A phenylalanine on a loop marked the binding site on this bacterial anti-sigma factor antagonist. Around it lay several aspartates and a helical patch of methionine and leucine, and a nanobody (VHH) was modelled against this surface. All structures and binding effects described here were predicted by computation, and none was measured.

Target sequence: MSSTVSVLQPSGILDSTKVESFRQQVEEALAAGADIVLVDLQDISFIDSSGLGALVVVLKKVRAVDRRMYICSVNDQVRMLFELTSMDQVFSVLADRAEFEAKVLNAAE

Starting nanobody: QVQLQESGGGLVQPGGSLRLSCAASGFYGEILYESWVRQAPGEGREWVSFIIISNGKTYYADSVKGRFTIARDNVKNTLYLLMDSLKSDDTAVYYCAKFVRISAGIEKDYWGQGTQVTVSS

Computed backbone of the complex, before any changes:
């Protein structure tokens, strides 16, 4: 009855050089049976348009198989990017891993 | 054809100052924000500062806060980075970037070619 969580923690700048590797990691998590994908952005300093596109693509892939994706630990640049593109209304964004555990894992139990 | 050109880099002693400029031409669409990003030798890129065009709000990385100032000339559509109290750790290639909405739901980044800043005694 517990949910299987896969945590992805990219680092540096999420840009065109990292997009394919990031997508592959999400696909592998889903293939391995993850019910929830958590994208922890605490080590990301900057996301460009390619990185934003990758987040949208993986969200659609996760939803297509009736799974859930959360994002946490966004910095000021990422928050601004989400707000300017209205992705704050699309992505499920939490403050950090502790909030994810409290609101998603513990509440679901 | 969007073109971004940085200038104002150079060699400076620790404690010195520089002003970087980013001139833009060929722009098409709505600029949402502008930024400075740097890359030191052998390292990944690090964001430095950005400014939101609609409201003028600015943000700075902790490593440069209090020393660097991002500014715009709205008449010339030119972006500046005023760098004071430079340290050796600030040595990098500095890039300007613009995040642009080119149509509804479609955004694109444009990057300059970079300008070298070297801080050494």
């Amino acid at each position: 009855m517990s949910s299987t969580v896969s945590v992805l923690q990219p680092s540096g700048i999420l840009d065109s050089t990292k997009v394919e590797s990031f997508r592959q990691q999400v696909e592998e998590a889903l293939a391995a049976g993850a019910d929830i994908v958590l994208v922890d952005l605490q080590d990301i300093s900057f996301i460009d348009s390619s990185g934003l596109g990758a987040l949208v693509v993986v969200l659609k892939k996760v939803r297509a198989v009736d799974r859930r994706m959360y994002i946490c630990s966004v910095n000021d640049q990422v928050r601004m990017l989400f707000e300017l593109t209205s992705m704050d209304q699309v992505f499920s964004v939490l403050a950090d891993r502790a909030e994810f555990e409290a609101k998603v894992l513990n509440a679901a139990e | 054809q969007v073109q971004l050109q940085e200038s104002g880099g150079g060699l400076v002693q620790p404690g010195g100052s520089l002003r970087l400029s980013c001139a833009a031409s060929g722009f098409y669409g709505e600029i949402l924000y502008e930024s400075w990003v740097r890359q030191a030798p052998g390292e990944g890129r690090e964001w430095v500062s950005f400014i939101i065009i609609s409201n003028g709000k600015t943000y700075y990385a902790d490593s440069v806060k209090g020393r660097f100032t991002i500014a715009r000339d709205n008449v010339k559509n030119t972006l500046y980075l005023l760098m004071d109290s430079l340290k050796s750790d600030d040595t990098a290639v500095y890039y300007c970037a613009k995040f642009v909405r080119i149509s509804a739901g479609i955004e694109k980044d444009y990057w300059g070619q970079g300008t070298q800043v070297t801080v050494s005694s």

Residues are numbered sequentially along each chain, not by an antibody scheme. The phenylalanine, target F46, met the nanobody's framework residues V37, W47 and W111. Each round made replacements in the parent sequence, meaning the best nanobody so far.

## Round 1: I52W/R101I/E107H

In CDR2, I52 rested against target M80. In CDR3, R101 hydrogen-bonded to the backbone of target L84, and E107 grazed target S49 and T85. The variant scored below the parent sequence and could not be placed reliably. Tryptophan may have crowded the helix, and isoleucine's side chain could not supply arginine's hydrogen bond.

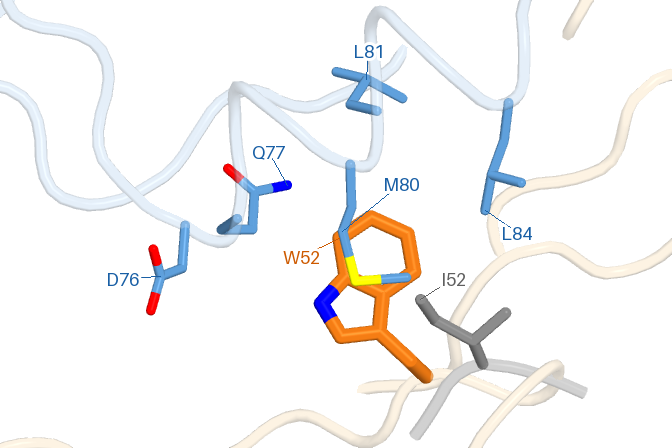
I52W beside target D76, Q77, M80, L81 and L84, with the old side chain gray, the new one orange and target residues blue. In every panel, a dashed line is a polar contact in that particular model; the text follows the consensus of the predictions, so the two can differ.

## Round 2: L32Y/R101L/D109N

L32 in CDR1 brushed target L84, whose backbone R101 engaged. D109 in CDR3 hydrogen-bonded to target S49 but sat near the like-charged target D48. This combination scored far below the parent sequence, with no dependable pose. Any relief of charge repulsion was apparently outweighed, perhaps by losing the arginine.

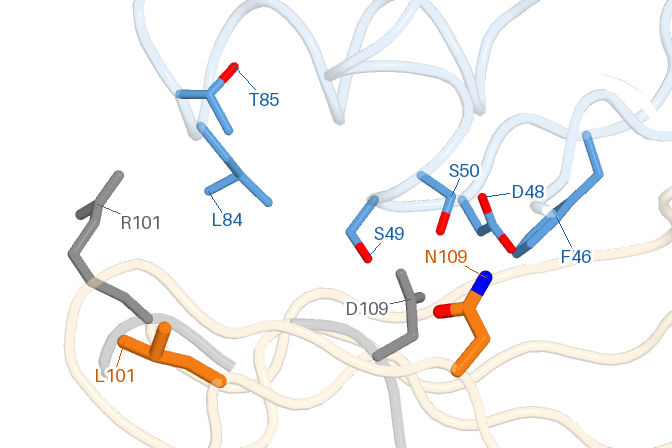
D109N and R101L near target D48, S49, L84 and T85.

## Round 3: F50Q/R101Y

F50 in CDR2 lay across target D76, Q77 and M80, while R101 reached the backbone of target L84. Replacing both gave a score far below the parent sequence and left the binding mode uncertain. Glutamine probably covered the helix less well than an aromatic ring, though either replacement could have been responsible.

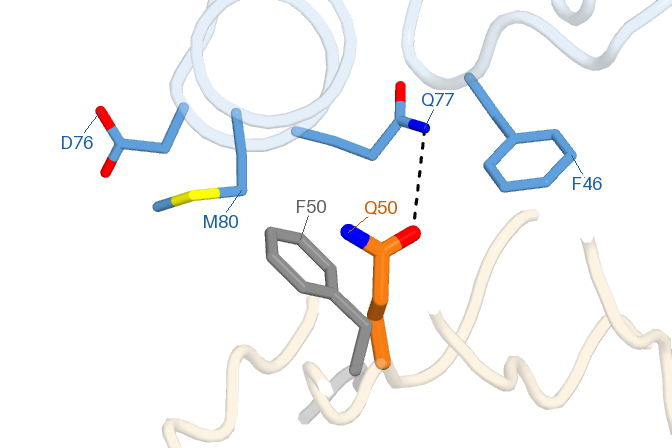
F50Q among target F46, D76, Q77 and M80.

## Round 4: Y59H/R101I

Y59 in CDR2 leaned on target D76, and R101 still held the backbone of target L84. The pair scored below the parent sequence, and no trustworthy complex emerged. Every variant so far had lost R101, hinting that its hydrogen bond mattered, although it was never replaced alone.

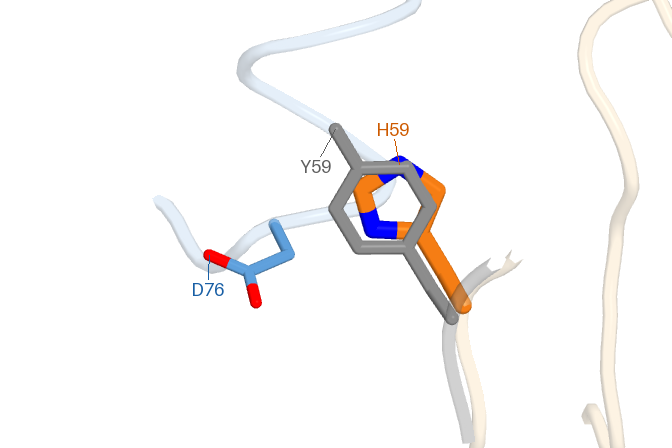
Y59H next to target D76.

## Round 5: I52V/E107N

I52 contacted target M80, and E107 lay at the fringe of target S49 and T85. The variant scored above the parent sequence, and both replacements were carried forward.

V52 now met target L84, while N107 lightly touched target S49, L52 and T85. Nanobody W47 lost its packing against target S45, as did Y59 against target D76, so the contacts offered no clear explanation. Removing a negative charge may have suited this acidic site.

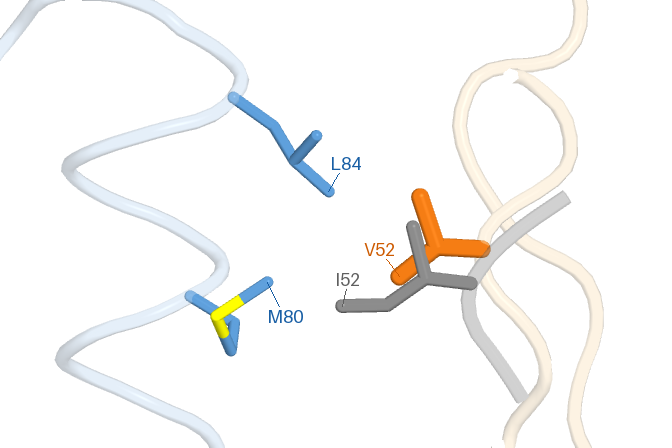
I52V with target M80 and L84.

## Round 6: F99Q/N107E

F99 in CDR3 nestled among target S49, L81 and T85, while N107 made only glancing contacts nearby. The score fell far below that of the parent sequence, and the pose was unresolved. A polar amide was probably a poor substitute for a ring beside leucine, and the restored negative charge may have added to the cost.

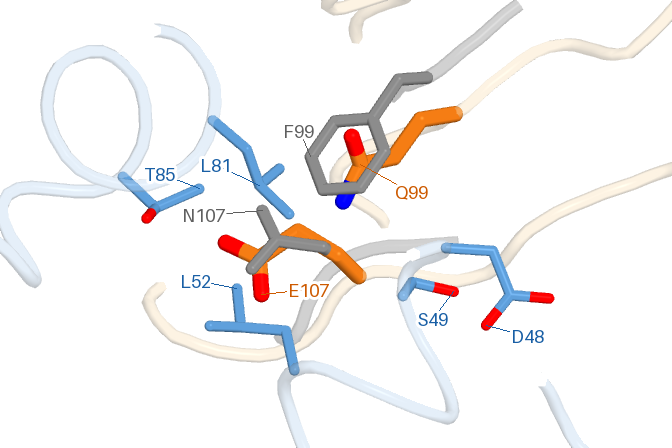
F99Q and N107E near target D48, S49, L52, L81 and T85.

## Round 7: Y33A/N55T/D109S

Y33 in CDR1 hydrogen-bonded to target Q77 and touched target L84. N55 in CDR2 had no lasting partner, and D109 still sat against target D48 and S49. Together the replacements scored above the parent sequence, and all were kept.

S109 preserved the backbone-mediated hydrogen bonds with target S49 without putting a carboxylate beside target D48, a plausible source of the gain. A33 only skimmed target L84, but nanobody S35, W47 and Y59 gained contacts with target F46, S45 and D76, respectively. Removing the bulky tyrosine may have let this face settle closer.

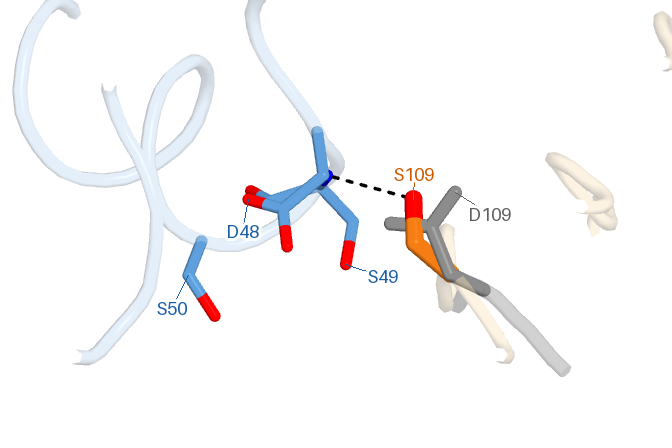
D109S beside target D48, S49 and S50.

## Round 8: K108P/S109D

K108 in CDR3 made slight contact with target S49, to which S109 was hydrogen-bonded. This variant scored far below the parent sequence. D109 again faced the negative charge of target D48, nanobody W111 lost its hydrogen bond and packing there, and S35 left target F46. Repulsion was a likely contributor, and proline may also have strained the loop.

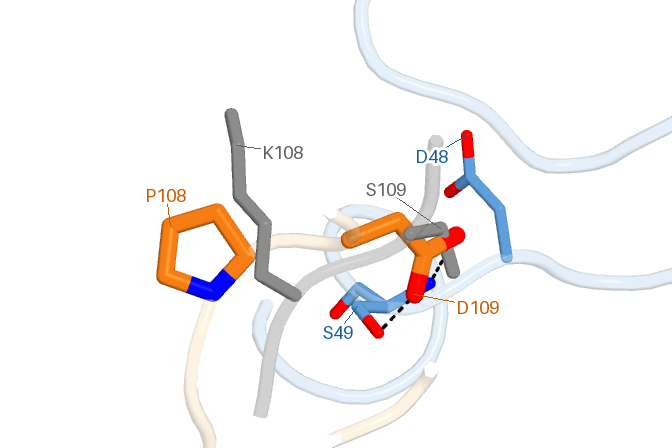
S109D and K108P with target D48 and S49.

## Round 9: T55N/N107E/K108P

T55 had no steady contact, N107 grazed target S49 and T85, and K108 brushed target S49. The result scored far below the parent sequence and lacked a credible pose. Such light contacts explained little, but added negative charge or a proline-constrained CDR3 could have contributed.

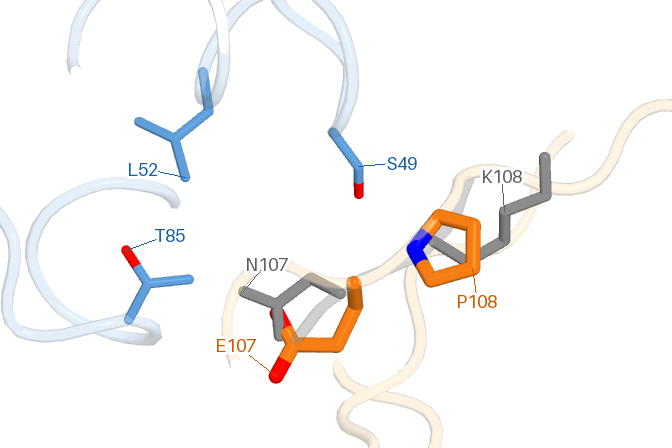
N107E and K108P near target S49, L52 and T85.

## Round 10: Y59R/A97V

Y59 lay against target D76 and M80, while A97, at the base of CDR3, only just reached target F46. Scoring above the parent sequence, this variant took its place.

R59 formed a salt bridge with target D76, and V97 pressed against target F46. Nanobody L32, A33 and F50 also gained contacts with target L84, M80 and D76, respectively. Charge pairing and fuller packing around the phenylalanine were both plausible benefits, but their shares could not be separated.

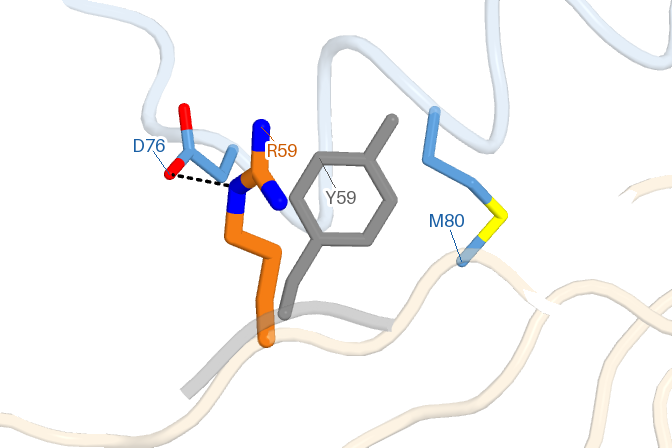
Y59R beside target D76 and M80.

## Round 11: L32Y/R59F

L32 rested on target L84, and R59 paired with target D76. The variant scored about level with the parent sequence, which was retained. Y32 spanned target L84 and T85, while F59 covered target D76 and M80 without a salt bridge. Broader aromatic packing may have offset the lost charge pair.

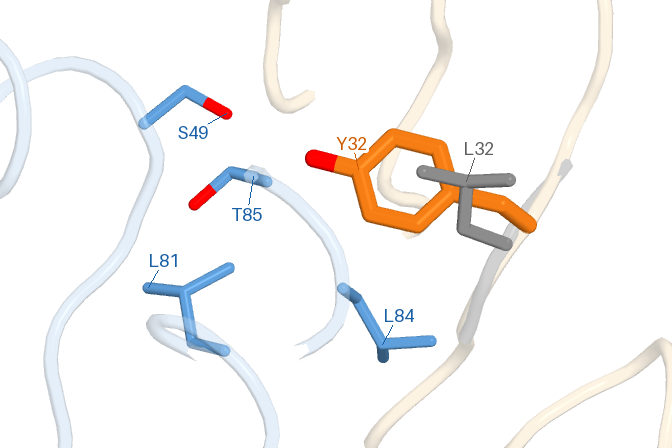
L32Y near target S49, L81, L84 and T85.

## Round 12: V52W/S109K

V52 touched target M80, and S109 fitted against target D48 and S49. With both enlarged, the design scored far below the parent sequence, and its placement was unreliable. Lysine might in principle have paired with target D48, but one or both positions probably lacked room.

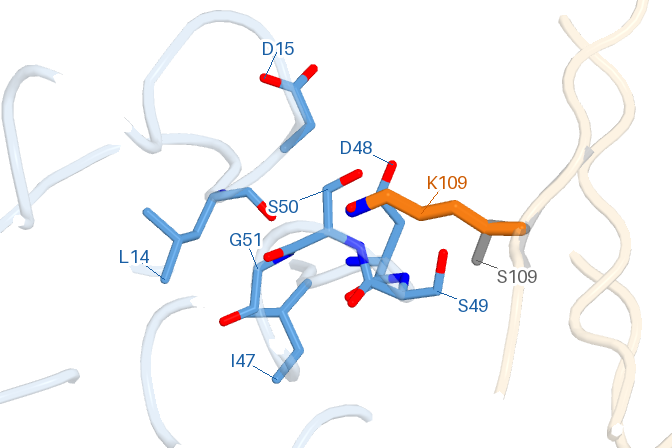
S109K, laid onto the earlier design's pose, near target D15, D48, S49 and S50.

## Round 13: V97A/N107P

V97 contacted target F46, while N107 skirted target S49 and T85. These replacements scored far below the parent sequence. P107 gained packing against target T85, but A97 scarcely reached target F46, and nanobody L32 lost its packing with target L84. Looser enclosure of the phenylalanine or a stiffened loop could have explained the drop.

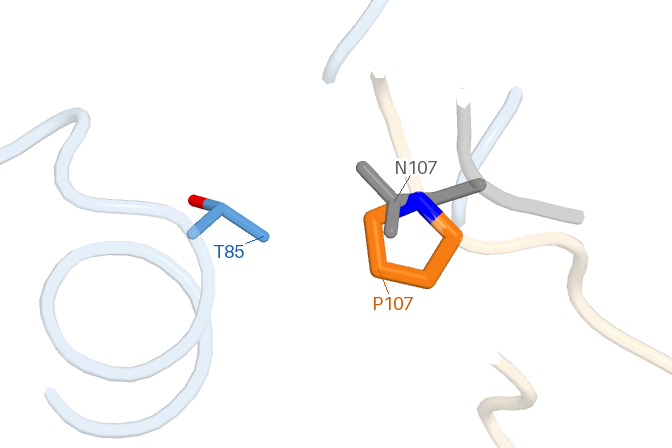
N107P next to target T85.

## Round 14: V52L/S109N

V52 sat on target M80, and S109 hydrogen-bonded to target S49. The variant came in far below the parent sequence, without a well-defined pose. Even modest enlargement may have been too much here. Since neutral N109 had also appeared in the low-scoring round 2, serine's small size may have mattered alongside its lack of charge.

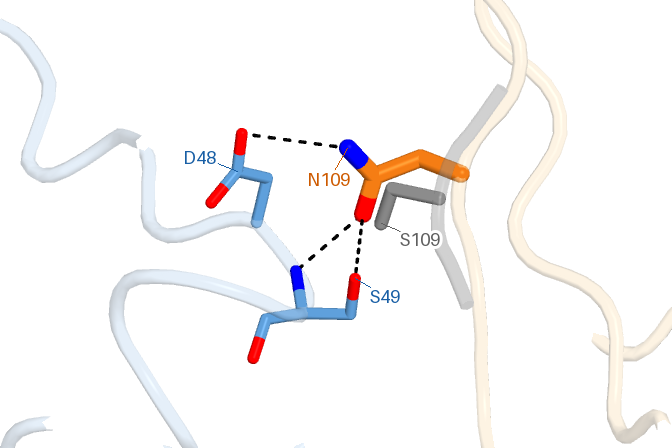
S109N with target D48 and S49.

## Round 15: L32Y/V97M

L32 met target L84, and V97 met target F46. The pair scored far below the parent sequence. Y32 made the same contacts as in round 11, and M97 still touched target F46. Because Y32 had been tolerated alongside F59, suspicion fell on methionine being too long, although the contacts did not establish this.

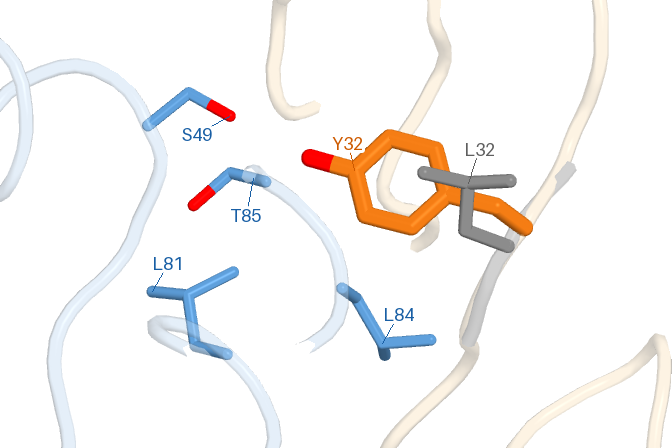
L32Y alongside target S49, L81, L84 and T85.

## Round 16: R101Y/K108L

R101 hydrogen-bonded to the backbone of target L84, and K108 grazed target S49. The score dropped far below that of the parent sequence. L108 kept the light contact, but Y101 found no stable partner, making the lost hydrogen bond the likelier cause.

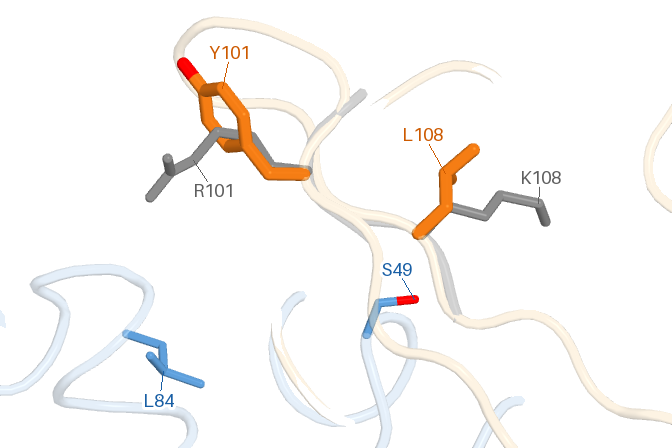
K108L and R101Y near target S49 and L84.

## What the predictions favored

The best design came from round 10 and scored far above the start, with a confidently predicted interface. It carried Y33A/I52V/N55T/Y59R/A97V/E107N/D109S.

Final nanobody: QVQLQESGGGLVQPGGSLRLSCAASGFYGEILAESWVRQAPGEGREWVSFIVISTGKTRYADSVKGRFTIARDNVKNTLYLLMDSLKSDDTAVYYCVKFVRISAGINKSYWGQGTQVTVSS

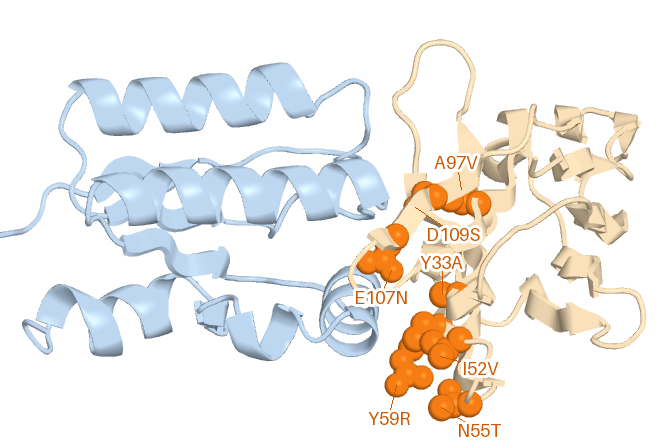
The final complex, with the target pale blue, the nanobody pale orange and side chains that differ from the start as orange spheres.

The predictions favored enclosing target F46 with nanobody S35, V37, W47, W111 and a compact valine at 97. Against the helical surface, they favored aromatic F50 and F99, small A33 and V52, and R101 reaching the backbone of target L84. Arginines at nanobody positions 45 and 59 paired with target D15 and D76, although a variant with phenylalanine at 59 scored similarly. Small, neutral S109 suited target D48 and S49.

They disfavored variants that replaced R101, put glutamine at 50 or 99, enlarged V52 or S109, resized V97, restored acids at 107 or 109, or placed proline at 107 or 108. Because replacements always came in groups, each single-position preference remained an inference.